Changes to a helical minibinder against a Streptomyces protein

The starting design was a 65-residue minibinder, two helices joined by a loop, lying along the helices of its target, a putative T7SS secretion signal domain-containing protein from Streptomyces. Every structure and binding outcome here came from a model; none was measured.

Target: MSSGLRKVDSSGWQGEGGEAFREKFGVHPTKWAQAAEACNTAAGALELYADTLKWAQGQAKEAVELYKKGVKASQDAVDAYNKKVDAYNAKIKANEDPGPKPEPFHDPGKADIKAAAQKLAEARKQRNTAASEAQGKIKAALAHAPAEPPPLDRIGNDLKDGFQAANTELTHVVGGALKGTAGLVTSPPA

Starting design: YSEEDADALLRLFRALIKFFAELLKNDNGDNEELLKVAAKLFRRVKRNLKEYIELYKKEEEKAEG

Folding the sequences together gives this model.
């Protein structure tokens, strides 16, 4: 449309109707096109951030399960090692042959606990990066949007209801989010 | 379709942008559903604005004919 529009504007429109149309069209359609592009940018930015939040929450849940696995492995290994040491010491105290000395303790859960912490930290890092990118795109969309029009005395009832519904829908979803428990991504590491 | 209706859509668009500009300043990550609903609303506003643009193009074609 853009290249074809330039050709028509100079040659195809004449007279009072043409001048009034170009004046109206040049002002308002440009404004509407700018706003439509800003809406597209904002929608994409919010979707991308929402997708990153969903991914990060899944990563946090996996990190919690990996942490639990590591802690259990560590605790089981500590318990087993202590039983060997107690048996060895009891034979020494009884002046009996205790057999070979228990080998030094090795914690089999340590790697999983470390990996869980790393997974959670990476999820939080990518969530924070995505939040910053979304903020930048939203600010850019506002900065390049057309100026707010003056208040209207005669907003139609359907458009008034649309304004109220959009504000109410956003308020309702925000209220629901505040009532919910904070996600694992927003929780401090244990 | 009127200029007043299109200006009302521009007002709605700016209200949404201002709201999310403020929300994202301190977002703690609890807002996935809200963000998806907002994206749908922005696309609805975009669609309606494009419809007004198309109506102006048809009015231009009619006046030329």
């Amino acid at each position: 449309m853009s290249s074809g529009l330039r050709k028509v504007d100079s040659s195809g429109w004449q007279g009072e109707g043409g001048e009034a149309f170009r004046e109206k069209f040049g002002v308002h359609p440009t404004k509407w096109a700018q706003a439509a592009e800003a809406c597209n940018t904002a929608a994409g930015a919010l979707e991308l951030y929402a997708d990153t939040l969903k991914w990060a929450q899944g990563q946090a849940k996996e990190a919690v399960e990996l942490y639990k696995k590591g802690v259990k492995a560590s605790q089981d290994a500590v318990d087993a090692y202590n039983k060997k040491v107690d048996a060895y010491n009891a034979k020494i105290k009884a002046n009996e042959d205790p057999g070979p000395k228990p080998e030094p303790f090795h914690d089999p859960g340590k790697a999983d606990i470390k990996a869980a912490a790393q997974k959670l930290a990476e999820a939080r890092k990518q969530r924070n990066t995505a939040a910053s990118e979304a903020q930048g795109k939203i600010k850019a969309a506002l900065a390049h949007a057309p100026a707010e029009p003056p208040p209207l005395d005669r907003i139609g009832n359907d458009l008034k209801d649309g304004f109220q519904a959009a504000n109410t829908e956003l308020t309702h979803v925000v209220g629901g989010a505040l009532k919910g428990t904070a996600g694992l991504v927003t929780s401090p590491p244990a | 379709y009127s200029e007043e209706d299109a200006d009302a859509l521009l007002r709605l668009f700016r209200a949404l942008i201002k709201f999310f500009a403020e929300l994202l300043k301190n977002d703690n990550g609890d807002n996935e559903e809200l963000l998806k609903v907002a994206a749908k609303l922005f696309r609805r506003v975009k669609r309606n604005l494009k419809e007004y643009i198309e109506l102006y193009k048809k009015e231009e074609e009619k006046a030329e004919g």

The binder's first helix touched the proline-rich target loop around P149, while its second ran along the target helix from W32 to K54. Each mutant was made from the reference, the best design up to that point, and compared with it.

The first mutant combined L49→I, E59→K and A63→Q. Binder L49 had rested on target W32, A35 and A36, while the other two had no steady contact. Predicted affinity was far lower, and no reliable pose emerged. Isoleucine branches close to the backbone and may have fitted this shallow surface poorly, though its effect was not isolated.

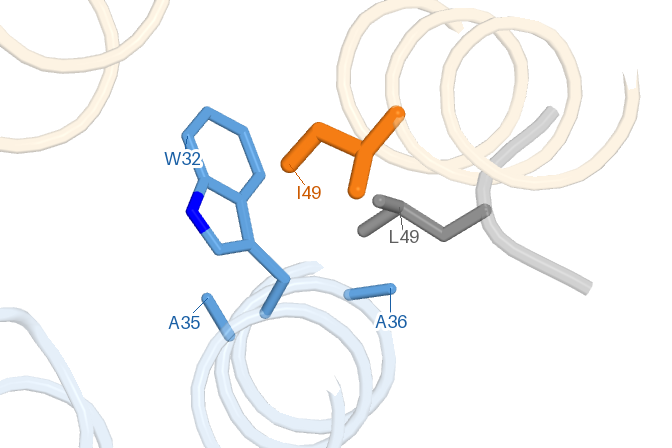
L49→I beside target W32, A35 and A36, with the old side chain gray, the new one orange and target residues blue. Throughout, dashed lines are the polar contacts of just the one model drawn; the text goes by what most predictions agree on, which may be fewer bonds.

Next came L24→V and Y52→F. Binder L24 had nestled among target Y49, A134, Q135 and I138, and binder Y52 had leaned on target W32. This mutant came out far behind in the prediction, with no convincing placement. Valine may have been too short for the pocket, although the lost tyrosine hydroxyl could also have mattered.

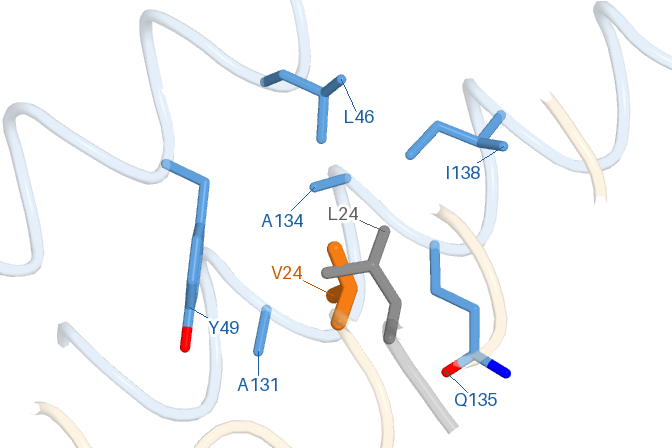
L24→V with target Y49, A134, Q135 and I138.

F19→Y and F20→M changed neighbors in the first helix, of which only F20 had a steady partner, target L46. The pair was predicted to boost binding greatly and became the reference. M20 kept the L46 contact, and Y19 found no steady partner. The pose shifted, bringing binder L12, R14 and A15 against target G162, A145 and L159, while binder E4 lost its salt bridge to target R154. Flexible methionine may have let the helix settle better, but the credit belonged to the pair.

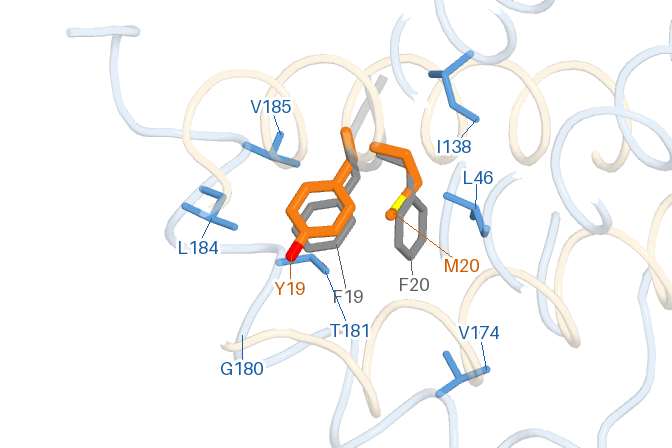
F20→M and F19→Y with target L46, I138, T181 and L184.

Among E3→D, L9→I and Y19→F, only binder L9 had held a steady contact, lying on target A165 and A166. Predicted affinity fell sharply. I9 lost that packing, the restored F19 touched target L159, and binder I17 left target I138. Either the lost packing or the removal of Y19 could have been responsible.

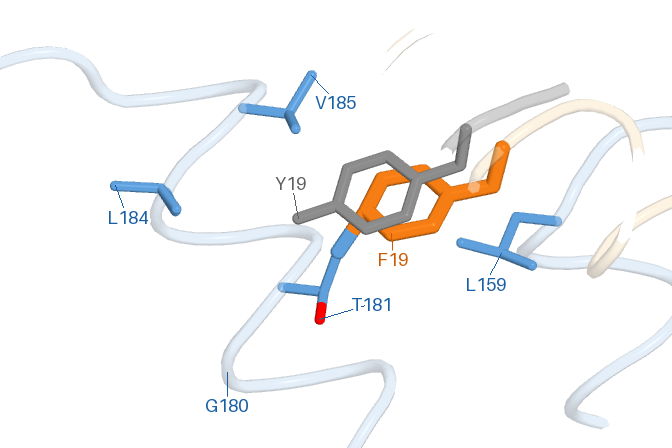
Y19→F with target L159, G180, T181, L184 and V185.

Another mutant carried E3→L, R14→I and L24→Q. Binder E3 had no regular partner, R14 had touched target A145, and L24 had filled the pocket beside target Y49 and I138. The prediction put it far behind and gave no dependable pose. A polar amide in that largely nonpolar pocket was a plausible cause, as was the shorter, branched residue at 14.

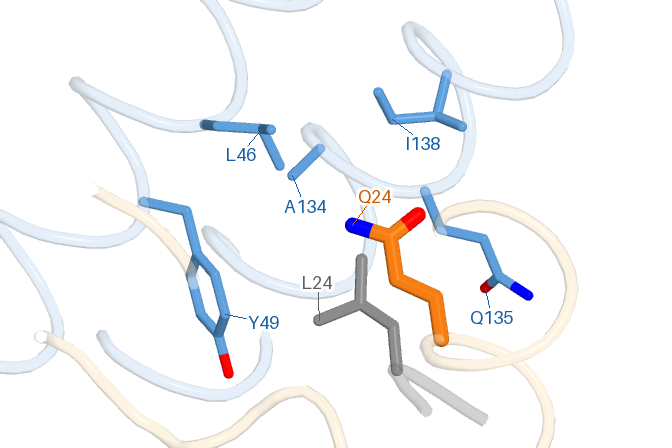
L24→Q with target L46, Y49, A134, Q135 and I138.

F13→D and F42→K put charges in place of aromatic rings. Binder F13 had covered target A35, A38, C39 and A145, and binder F42 had covered target C39, A42, A43 and L46. The replacements were predicted to diminish binding severely, and the complex could not be modelled with confidence. Burying charges against alanines and cysteine probably meant shedding water with nothing to compensate.

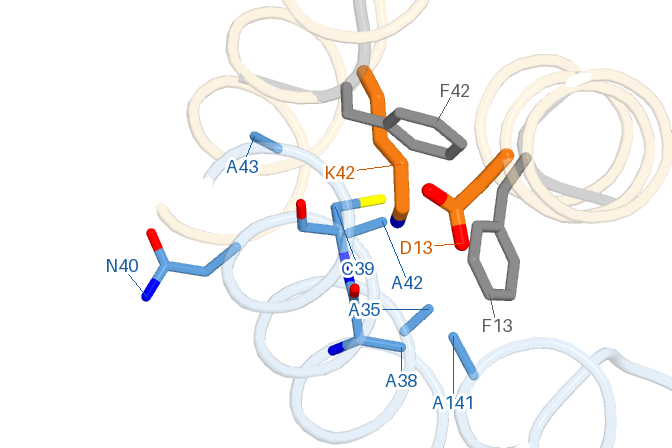
F13→D and F42→K, laid onto the earlier design's pose, with target A35, A38, C39, A42 and A43.

Y19→I, F42→M and K46→V followed. Binder Y19 had no steady contact, F42 had occupied the patch around target C39, and K46 had lain along target A36 and hydrogen-bonded to target N40. Predicted affinity was much lower, with the pose unresolved. Valine cannot make that side-chain hydrogen bond, but the two lost rings were also suspects.

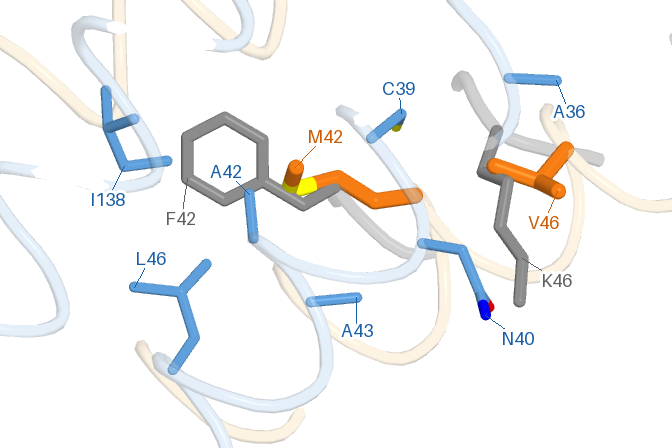
F42→M and K46→V with target A36, C39, N40, A42, A43 and L46.

E3→L was then paired with R43→M. Binder E3 had no lasting contact, whereas R43 had touched target A43 and formed a salt bridge with target E47. The mutant came out level in the prediction, so the reference stayed. L3 reached target W13, F25 and W32, and M43 kept only the A43 contact. New packing may have offset the lost bridge, or neither mattered much.

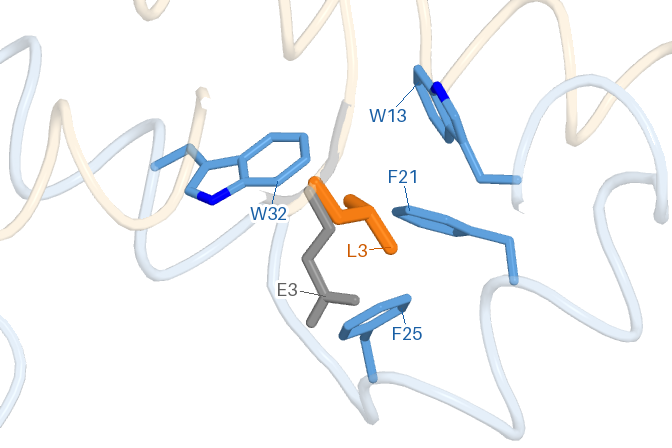
E3→L, with the old binder laid onto the new pose, beside target W13, F21, F25 and W32.

E3→R, K25→S and N48→Q altered peripheral positions, where only binder N48 had even grazed the target, at A165 and A166. Predicted affinity was essentially unchanged, and nothing was carried forward. R3 lay against target K24, F25 and G26, S25 brushed target Q135, and Q48 had no steady partner. These edge contacts apparently added little overall.

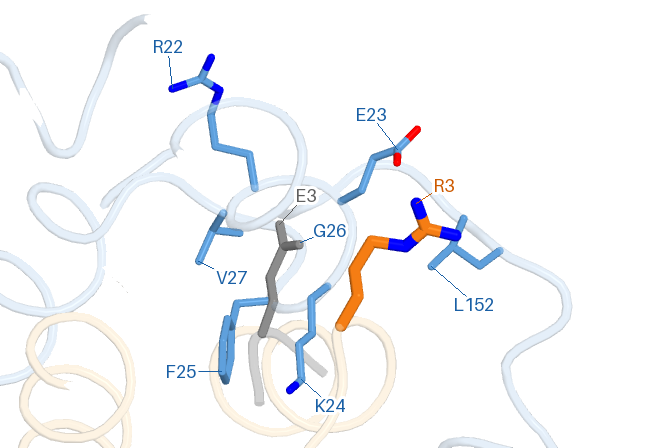
E3→R with target K24, F25, G26 and V27.

R14→H came with A39→K. Binder R14 had rested on target A145, and binder A39 on target A43 and E47. The mutant finished well behind in the prediction, even though H14 hydrogen-bonded to the backbone of target P146 and E148. K39 touched only target A43, and in the shifted pose binder F13, L12 and A15 lost contacts. Lysine may have been too bulky for a close approach between helices, though histidine was not cleared.

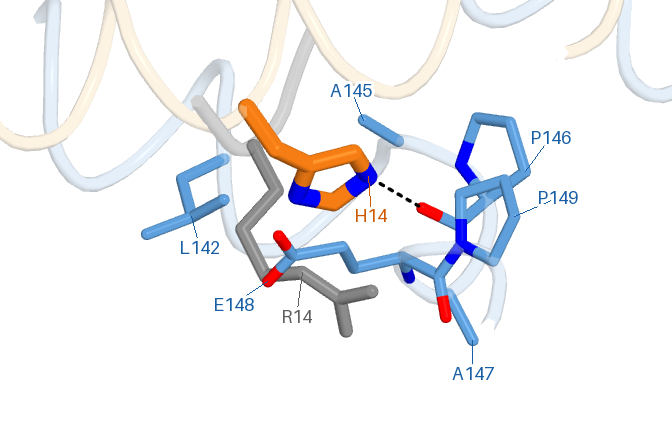
R14→H with target A145, P146, A147, E148 and P149.

L35→M, A38→P and I53→L all fell in the second helix. Binder L35 had contacted target Y49 and A50, A38 had skimmed target L46, and I53 had sat on target W32 and A33. Predicted affinity dropped steeply, and no trustworthy pose was found. Proline was the likeliest cause, since in mid-helix it breaks backbone hydrogen bonding.

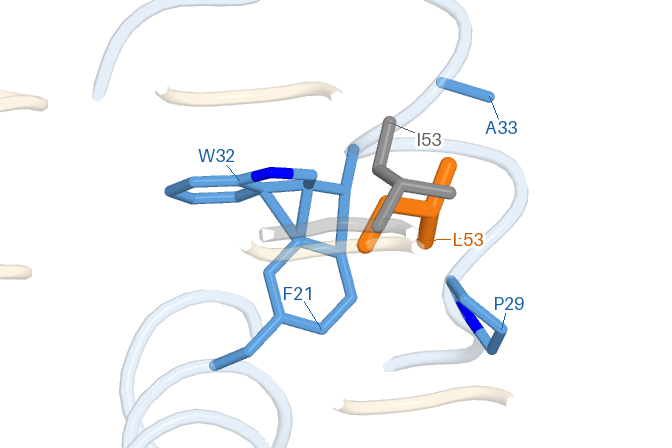
I53→L with target F21, P29, W32 and A33.

R14→Y, G29→R and E32→L were tried together. Binder R14 had touched target A145, G29 had been just within reach of target Y49, L53 and R127, and E32 had met target A50. This mutant came out ahead in the prediction and became the reference. Y14 lay against target L142 and A147 through P149, hydrogen-bonding to the P146 backbone. R29 packed on target Y49 and A131 and hydrogen-bonded to N128, despite the like charge of nearby target R127. L32 spread across target A50, L53 and K54. Broader packing at all three sites probably helped, but their shares could not be separated.

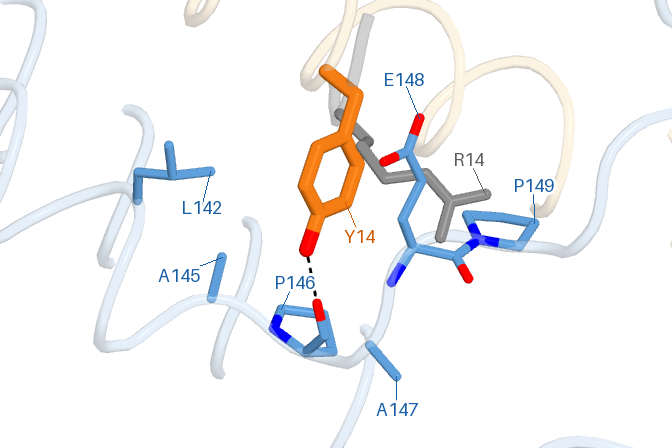
R14→Y with target L142, P146, A147, E148 and P149.

Then came L24→A, K36→E and E60→M. Binder L24 had filled its pocket by target Y49, K36 had no steady partner, and E60 had formed a salt bridge with target R22. The set was predicted to diminish binding greatly. A24 only grazed target Y49 and A131, E36 gained a salt bridge to target K54, and M60 merely brushed target F21. The emptied pocket and lost bridge presumably outweighed the new pairing.

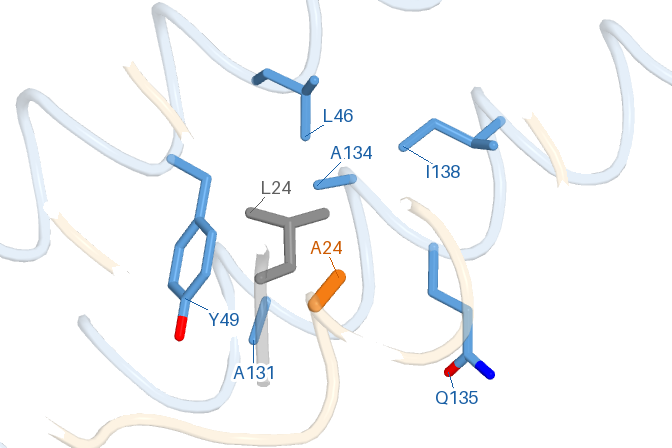
L24→A with target Y49, A131, A134, Q135 and I138.

A38→S, K58→R and E64→G replaced residues with almost no contact, apart from binder A38 skimming target L46. The prediction showed no real change, and the reference was kept. S38 remained at the fringe of that leucine and R58 reached target S10, apparently too marginal a contact to matter.

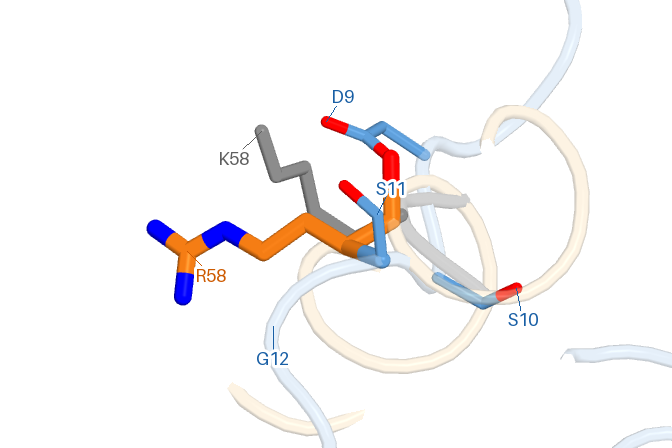
K58→R, with the old binder laid onto the new pose, beside target D9, S10, S11 and G12.

N28→R was combined with F42→L and R43→H. Binder N28 had no steady partner, F42 had covered the patch from target C39 to L46, and R43 had engaged target N40, A43 and E47. Predicted affinity stayed about the same, so none was retained. R28 found no partner, L42 held only target A42 and A43, and H43 hydrogen-bonded to target E47. Fresh contacts in the shifted pose, including binder L9 on target F163, may have compensated for the smaller side chains.

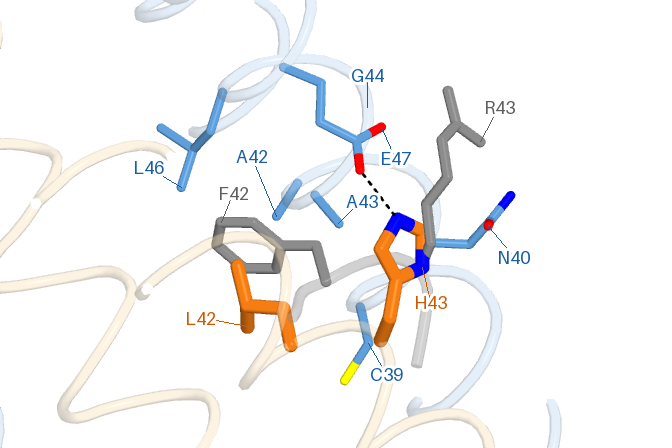
F42→L and R43→H with target C39, N40, A42, A43, L46 and E47.

The best design overall carried R14→Y, F19→Y, F20→M, G29→R and E32→L. It came out far ahead of the start in the prediction, with a confidently modelled interface.

Final design: YSEEDADALLRLFYALIKYMAELLKNDNRDNLELLKVAAKLFRRVKRNLKEYIELYKKEEEKAEG

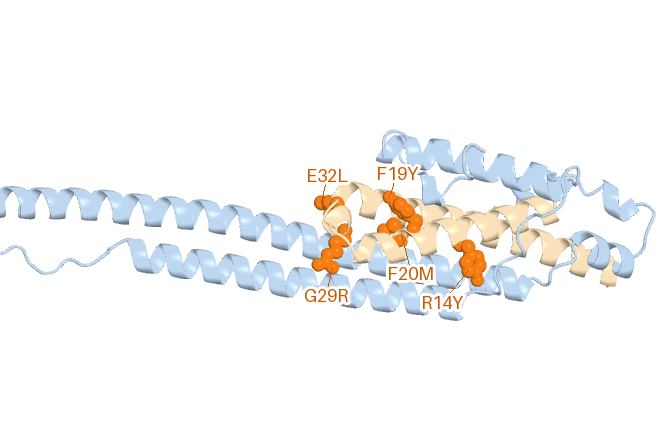
The final complex, with the target pale blue, the binder pale orange and side chains that differ from the start as orange spheres.

The predictions favored nonpolar coverage of this target's alanine-rich helices, though every lesson came from grouped replacements. On the binder, that meant F13 and phenylalanine or leucine at 42 over the stretch from target A38 to A43, M20 on target L46, and L49, Y52 and I53 around target W32. Leucine was favored at 24, by target Y49 and I138, since every mutant with a smaller or polar residue there fell far behind.

Around that core, the preferred design had tyrosine at 19, tyrosine at 14 against the target's proline-rich loop, arginine at 29 reaching target N128, leucine at 32 on target L53, and K46 hydrogen-bonded to target N40. Binder positions 3, 43 and 58 appeared tolerant. The predictions argued against charges at 13 and 42, lysine in place of A39 and proline within the second helix.